# Mutating a nanobody against an archaeal nucleotidyltransferase domain protein

Target, a nucleotidyltransferase domain protein from Archaea: MYFDLINKNTLKIIRELRLERLYFNQISERTSIKSKNNLLKNLNNLVLAKILIKEQNKSNTYYKINYENYLSISILSLLDSFNFQNLPFERRKPLEEIILCTKSPLIIVFGSTSKGDFKKDSDIDLLIIENKMNNLNKIKEISKRYGVSINPVFISFEEFEKMGDTIEHILKTGYPLTGGFYFYEKFKKI

Starting nanobody: EVQLVESGGGLVQAGGSLRLSCAASGFTFSDYENTWYRQAPGKEREWVAAIRTNGRTRYADSVKGRFTISRDNSKNTVYLQMNSLKPEDTAVYYCNVSSAIFIPGGPNYWGQGTQVTVSS

Computed backbone of the complex, before any changes:
């Protein structure tokens, strides 16, 4: 059932569809799943489980994440946890402390840290939903303790809900450290 | 009660060696990751070396090939062997012990530091 859906190939497929719809050949190329029959079987199973949506665009078929399905969001959040766990020690530990001390409902890492192409002295760029607490001093202490430069941007839930060009850019280039539910609700299109 | 105590610092001539120790009490080292940091006067603290639960090690570029981190589980102690020391290695060295995975409220302990001074 759903347990059979969680494997290396289906996780690769879901990861590539995170931000955009893709056609079959694009998915094959980006996942490097060589067997077209295996790829089609996995896509059909994910559509049957309503994790993906299959749609027709003239003569072409494309697939996208079904953001209405809570399971889809949960799998995406699992993949984001893999990205977080795979950060180098010196970057992951201060972020763990920030999660704990801010207790924010949503923290997004973006910029070079989210892409994994950062240098030692690169800023760690964060968007943080401020839950009526000023956490800037706590983050400064963590930054000093670990010797990393942290650049937090604090916004309210109201500001996050209104969306702007900056927030849209952050959503498209970052991933949630916590609060994947709030993060991926922004990707609903129906 | 958890305590981390760094030791083995001191004054050494350039080109010399020191071995730092980080001894733990109140928990078992083998279940956690150990990291060494250092902070020179007037400078930001920097990461130096880490050893994971599976024994894999990582080093900052500035110390790679000169420093070796190791762990002795029977003594509940982590070591930093520092060879070919340079004046630039002069700093207070701090031991950190933390969970290999993110456990909210889980272990993340710092020692008080040990001074290393490398004279030219």
């Amino acid at each position: 059932m759903y347990f059979d859906l969680i494997n290396k190939n289906t996780l690769k497929i879901i990861r590539e569809l995170r931000l955009e719809r893709l056609y079959f050949n694009q998915i094959s190329e980006r996942t490097s799943i060589k067997s077209k029959n295996n790829l089609l079987k996995n896509l059909n199973n994910l559509v049957l489980a309503k994790i993906l949506i299959k749609e027709q665009n003239k003569s072409n078929t494309y697939y996208k994440i079904n953001y209405e399905n809570y399971l889809s969001i949960s799998i995406l959040s699992l993949l984001d946890s893999f990205n977080f766990q795979n950060l180098p020690f010196e970057r992951r530990k201060p972020l763990e402390e920030i999660i704990l001390c801010t207790k924010s409902p949503l923290i997004i890492v973006f910029g070079s840290t989210s892409k994994g192409d950062f240098k030692k002295d690169s800023d760690i760029d964060l968007l943080i939903i401020e839950n009526k607490m000023n956490n800037l001093n706590k983050i400064k202490e963590i930054s000093k303790r670990y010797g990393v430069s942290i650049n937090p941007v604090f916004i309210s839930f109201e500001e996050f809900e209104k969306m702007g060009d900056t927030i849209e850019h952050i959503l498209k280039t970052g991933y949630p450290l916590t609060g994947g539910f709030y993060f991926y609700e922004k990707f609903k299109k129906i | 009660e958890v305590q981390l105590v760094e030791s083995g610092g001191g004054l050494v001539q350039a080109g010399g060696s020191l071995r730092l120790s980080c001894a733990a009490s109140g928990f078992t080292f083998s279940d956690y990751e150990n990291t060494w940091y250092r902070q020179a006067p007037g400078k930001e603290r920097e990461w130096v070396a880490a050893i994971r639960t599976n024994g894999r090690t990582r080093y900052a570029d500035s110390v790679k090939g000169r420093f070796t981190i190791s762990r002795d589980n029977s003594k509940n102690t982590v070591y930093l062997q520092m060879n070919s020391l340079k004046p630039e290695d002069t700093a207070v060295y701090y031991c950190n012990v933390s969970s290999a995975i993110f456990i909210p409220g889980g272990p993340n302990y710092w020692g008080q530091g040990t001074q290393v001074t490398v004279s030219s």

Numbering is sequential along each chain, with no antibody scheme. The site was mostly helical. The nanobody's CDR1 and CDR2 loops faced target Phe89, Glu90 and Arg92, its CDR3 ran past target Lys93 toward Leu100, and its framework met target Arg145 and Tyr146.

All structures and binding outcomes here were computed, and none was measured. Each mutant was built on the current lead, initially the starting nanobody.

## 1. Glutamate 33 to glutamine, serine 98 to aspartate

This mutant's predicted interface was far worse than the current lead's. In CDR1, Glu33 had rested on target Phe89 and formed a salt bridge with Arg92, while Ser98 in CDR3 lay against target Lys93. The mutant had no reliable placement, so its contacts were unknown. Glutamine cannot keep a salt bridge, but either mutation could have been responsible.

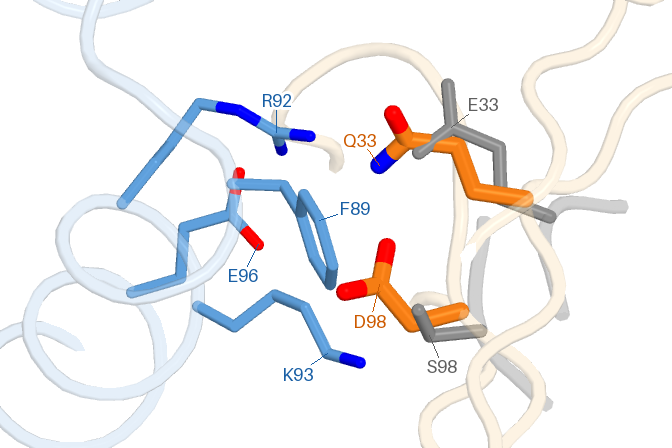
Glutamate 33 to glutamine and serine 98 to aspartate, with old side chains gray, new ones orange and target Phe89, Arg92, Lys93 and Glu96 blue. Here and below, any dashes link polar atoms that lie close in one sampled model; some don't hold up in repeat predictions, and the text doesn't count them.

## 2. Glutamate 33 to phenylalanine, serine 99 to aspartate

These mutations badly hurt predicted binding, leaving no convincing complex. Phenylalanine removed the charge facing target Arg92. Ser99 in CDR3 had hydrogen-bonded to target Lys93 through its backbone, so that contact said little about aspartate's effect.

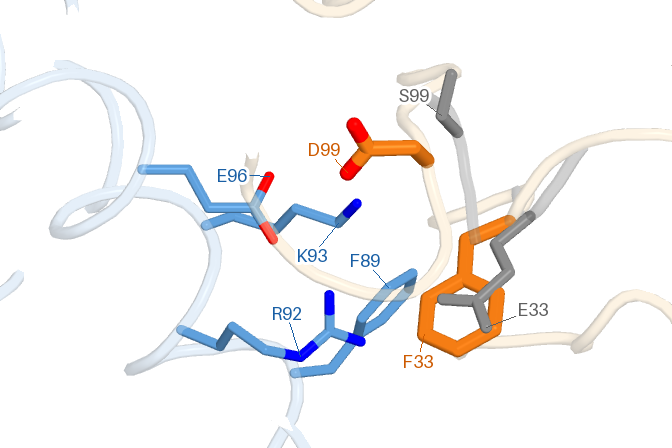
Glutamate 33 to phenylalanine and serine 99 to aspartate, overlaid on the earlier pose near target Phe89, Arg92 and Lys93.

## 3. Alanine 100 to proline, asparagine 108 to aspartate

In this CDR3 mutant, modelled binding was far weaker, and the pose was uncertain. The Ala100 backbone had hydrogen-bonded to target Gln85 and Arg92, and Asn108 to target Glu97 and Tyr146. Proline may have distorted the loop, or aspartate may have repelled Glu97.

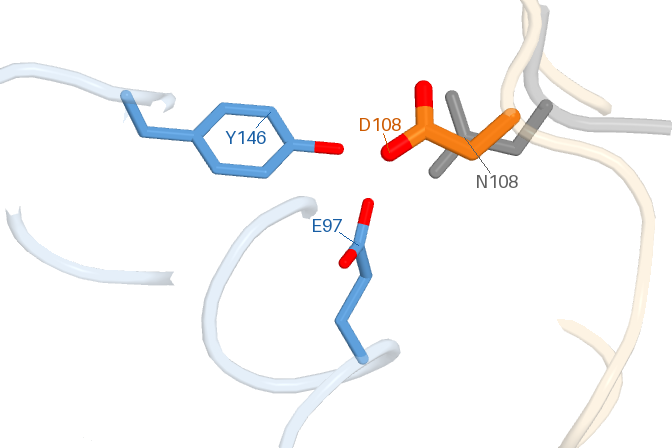
Asparagine 108 to aspartate, overlaid on the earlier pose beside target Glu97 and Tyr146.

## 4. Asparagine 34 to tyrosine, serine 99 to lysine

The computed interface was much poorer than the current lead's. Asn34 in CDR1 had made no consistent contact, and Ser99 had only its backbone bond to target Lys93. A second lysine there might have been repelled, but without a dependable pose the cause stayed unclear.

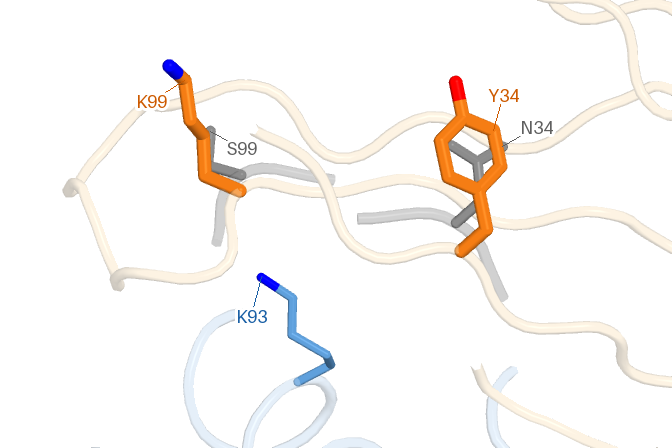
Serine 99 to lysine and asparagine 34 to tyrosine, with target Lys93.

## 5. Serine 98 to alanine, glycine 106 to alanine

This CDR3 pair helped predicted binding, and the mutant became the current lead. Where Ser98 had pressed against target Lys93, Ala98 only grazed Lys93 and Phe89. Position 106 made no lasting contact before or after, and binder Ala100 lost its backbone bond to target Gln85. The contacts did not explain the gain, though the alanines may have favored a suitable loop shape.

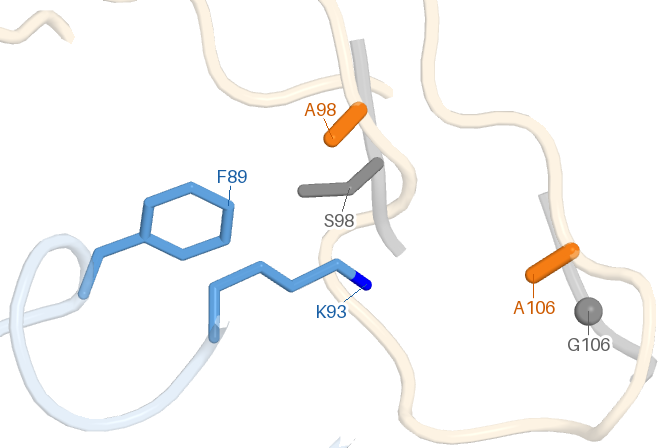
Serine 98 to alanine and glycine 106 to alanine, with target Phe89 and Lys93.

## 6. Arginine 52 to serine, asparagine 108 to tyrosine

Binding was predicted to be far weaker in this mutant, which found no clear position on the target. Serine removed a CDR2 positive charge close to target Arg92, which might have been expected to help. However, Asn108 had hydrogen-bonded to target Glu97 and Tyr146, and a bulky tyrosine may not have fitted in its place.

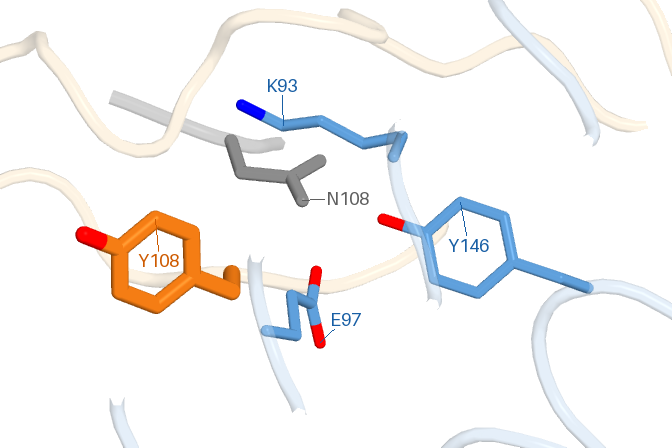
Asparagine 108 to tyrosine, overlaid on the earlier pose near target Lys93, Glu97 and Tyr146.

## 7. Glutamate 33 to leucine, arginine 58 to glutamine

The modelled interface was far worse than the current lead's, with no trustworthy pose. In that lead, Glu33 lay against target Phe89, while Arg58 in CDR2 touched target Pro88 and formed a salt bridge with Glu90. Both replacements removed a charge, and their effects could not be separated.

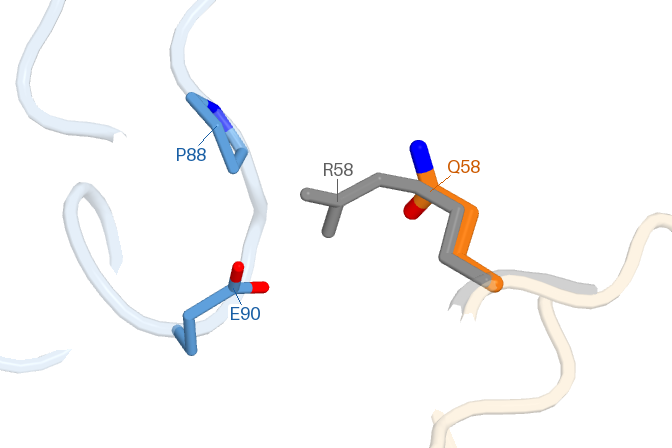
Arginine 58 to glutamine, overlaid on the earlier pose beside target Pro88 and Glu90.

## 8. Glutamate 33 to tyrosine, threonine 35 to isoleucine

These CDR1 mutations sharply reduced predicted binding. Glu33 had leaned on target Phe89, which Thr35 only brushed. Tyrosine may have crowded that ring or missed the acid's attraction to nearby target Arg92, but the complex was too uncertain to tell.

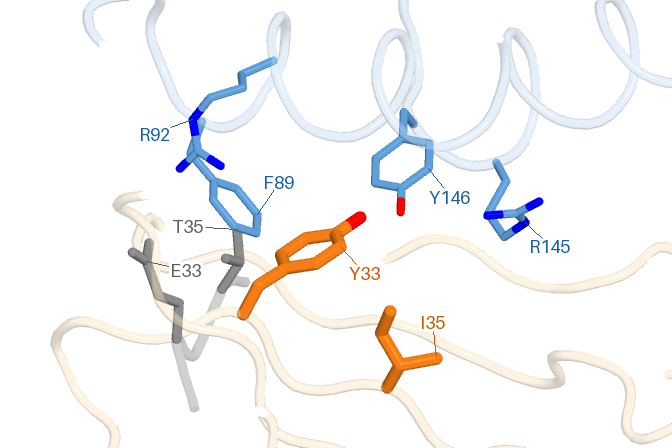
Glutamate 33 to tyrosine and threonine 35 to isoleucine, with target Phe89, Arg92, Arg145 and Tyr146.

## 9. Arginine 58 to threonine, phenylalanine 102 to serine

Here the expected binding was far weaker, and no reliable arrangement emerged. Phe102 in CDR3 had nestled against target Glu96, Ile99 and Leu100, a largely hydrophobic patch that a small polar serine would cover poorly. Threonine also gave up the salt bridge to target Glu90.

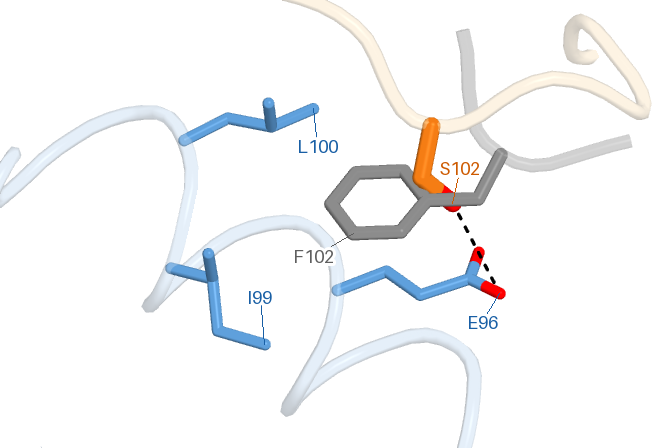
Phenylalanine 102 to serine, with target Glu96, Ile99 and Leu100.

## 10. Threonine 57 to proline, arginine 58 to serine

The predicted interface was better than the current lead's, so both CDR2 mutations were carried forward. Ser58 replaced the salt bridge to target Glu90 with a hydrogen bond, while position 57 had no regular contact either way.

The pose also shifted. Binder Tyr37 gained contact with target Arg145 and a hydrogen bond to Tyr146, and binder Glu44 approached the like-charged target Glu141. Binder Arg45 lost its bond to the target Arg145 backbone, and binder Asn108 lost both its hydrogen bonds. A stiffer loop or a shorter side chain may have allowed the new fit.

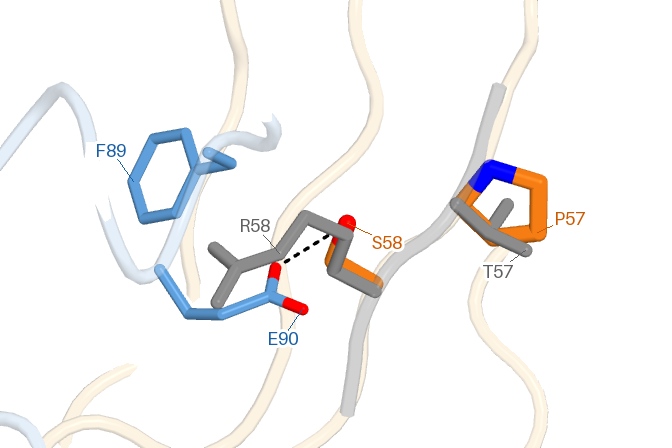
Arginine 58 to serine and threonine 57 to proline near target Phe89 and Glu90, with the old binder overlaid on the new pose.

## 11. Alanine 98 to isoleucine, glycine 105 to lysine

This CDR3 pair hurt predicted binding. Ile98 made fuller contact than alanine, reaching target Phe89 as well as Lys93, but Lys105 lost glycine's faint touch on target Leu100. Binder Glu33 came off Phe89, and framework Asp61 came off target Lys120. The extra bulk may have displaced other contacts.

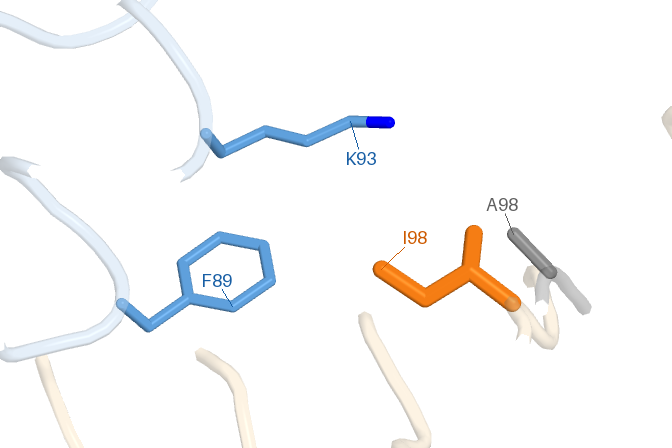
Alanine 98 to isoleucine, with target Phe89 and Lys93.

## 12. Alanine 50 to methionine, phenylalanine 102 to tryptophan

In this mutant, computed binding was far weaker, with no credible pose. Ala50 in CDR2 had sat against target Phe89, and Phe102 against target Phe84, Glu96, Ile99 and Leu100. Either larger side chain could have overfilled its space.

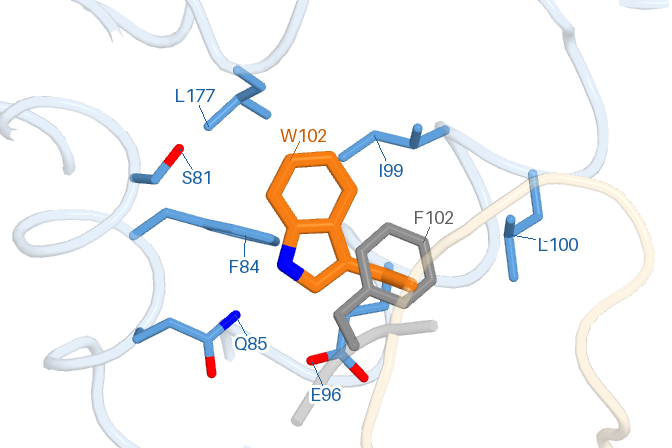
Phenylalanine 102 to tryptophan, among target residues including Phe84, Glu96, Ile99 and Leu100.

## 13. Alanine 50 to asparagine, arginine 52 to lysine

The predicted interface roughly equalled that of the current lead, which stayed in place. Asn50 kept the contact with target Phe89. Arg52 had bonded to the target Gln85 backbone while lying near Arg92, whereas Lys52 merely skimmed target Leu87. Binder Ser58 lost its bond to target Glu90, and binder Asp61 its packing with target Lys120. A new bond from framework Trp47 to the target Tyr146 backbone may have compensated.

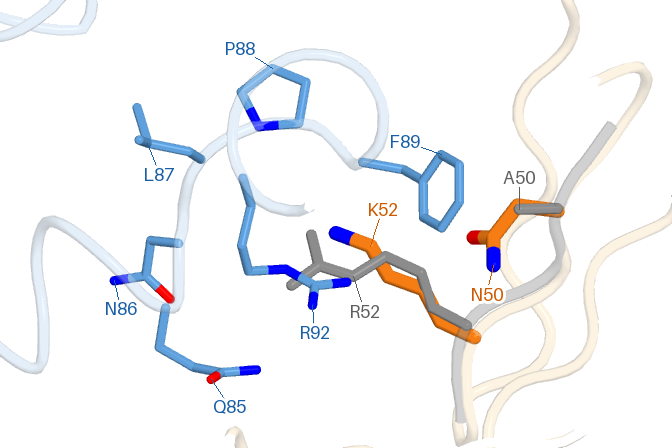
Arginine 52 to lysine and alanine 50 to asparagine, with target Gln85, Leu87, Phe89 and Arg92.

## 14. Glutamate 33 to phenylalanine, serine 58 to glycine

These mutations severely hurt modelled binding and left the pose unresolved. Glu33 had contacted target Phe89 and paired with Arg92, and Ser58 had hydrogen-bonded to target Glu90. Neither replacement could supply those polar side-chain interactions.

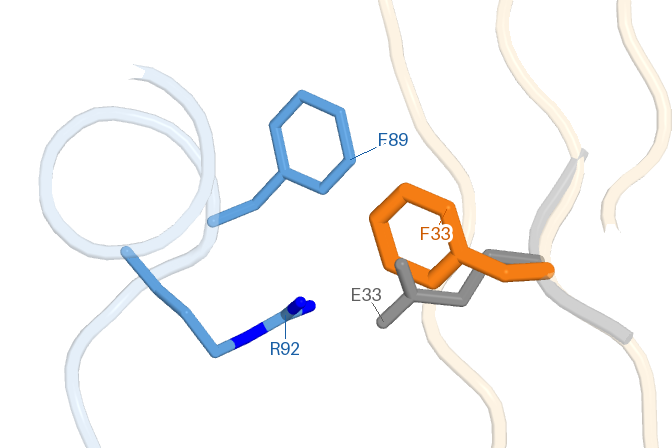
Glutamate 33 to phenylalanine, overlaid on the earlier pose beside target Phe89 and Arg92.

## 15. Threonine 35 to isoleucine, alanine 100 to glutamate

This mutant was predicted to bind about as strongly as the current lead and was not kept. Ile35 preserved the contact with target Phe89, which suggested that tyrosine was the likelier problem in mutant 8. Glu100 kept the backbone bond to target Gln85 and added one to Arg92, and binder Ile101 settled against Gln85. Losing the bond to target Glu90 and the packing with Lys120 may have offset those gains.

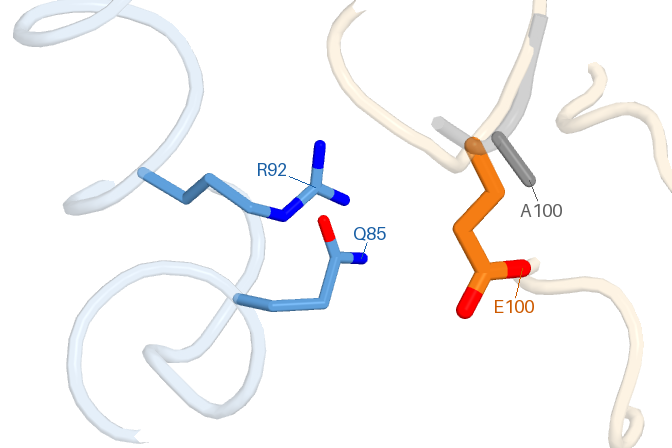
Alanine 100 to glutamate, with target Gln85 and Arg92.

## 16. Arginine 52 to histidine, phenylalanine 102 to glutamine

The computed interface was far worse than the current lead's. Gln102 retained only target Leu100 from the patch that phenylalanine had covered. His52 lost the bond to target Gln85 and scarcely reached Arg92. Binder Ser58 and Ala100 also lost their hydrogen bonds and Asp61 its packing, although Ser58 now met target Phe89. Reduced hydrophobic contact was a plausible cause, but it was not isolated.

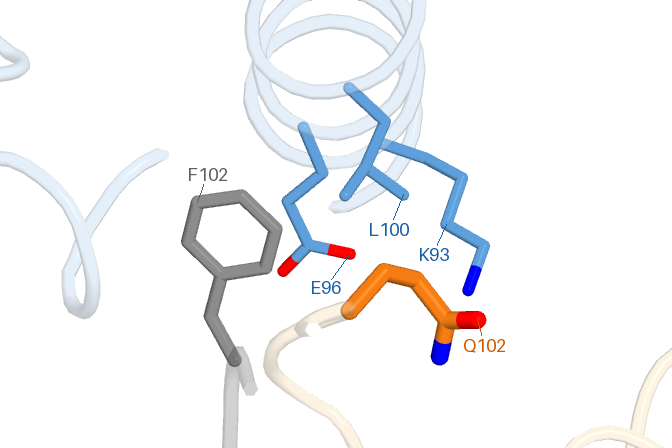
Phenylalanine 102 to glutamine near target Lys93, Glu96 and Leu100, with the old binder overlaid on the new pose.

## What the predictions favored

The best design was mutant 10: EVQLVESGGGLVQAGGSLRLSCAASGFTFSDYENTWYRQAPGKEREWVAAIRTNGRPSYADSVKGRFTISRDNSKNTVYLQMNSLKPEDTAVYYCNVASAIFIPGAPNYWGQGTQVTVSS

It carried serine 98 to alanine, glycine 106 to alanine, threonine 57 to proline and arginine 58 to serine. Its predicted binding was far better than the starting nanobody's, with moderate confidence in the modelled interface.

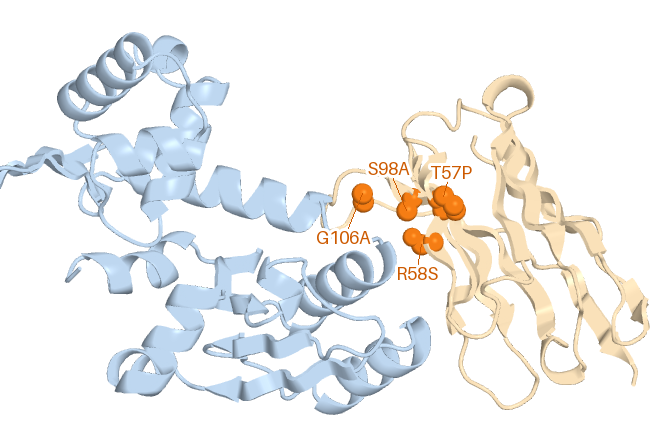
The final complex, with the target pale blue, the binder pale orange and the mutated side chains as orange spheres.

The predictions favored glutamate at binder position 33, against target Phe89 and Arg92, and phenylalanine at 102, against target Phe84, Glu96, Ile99 and Leu100. Every mutant that replaced either fared far worse, though each also carried a second mutation. The framework contributed too, with aromatic Tyr37 and Trp47 meeting target Arg145 and Tyr146, and acidic Asp61 pairing with target Lys120.

Elsewhere on the binder, the models preferred small residues at 58 and 98, as the pairs Pro57 with Ser58 and Ala98 with Ala106. They tolerated Ile35 with Glu100, and Asn50 with Lys52, without a gain. They argued against uncharged replacements at 33 and against polar or larger ones at 102, and more tentatively against bulk at 98, charge at 99 and proline at 100.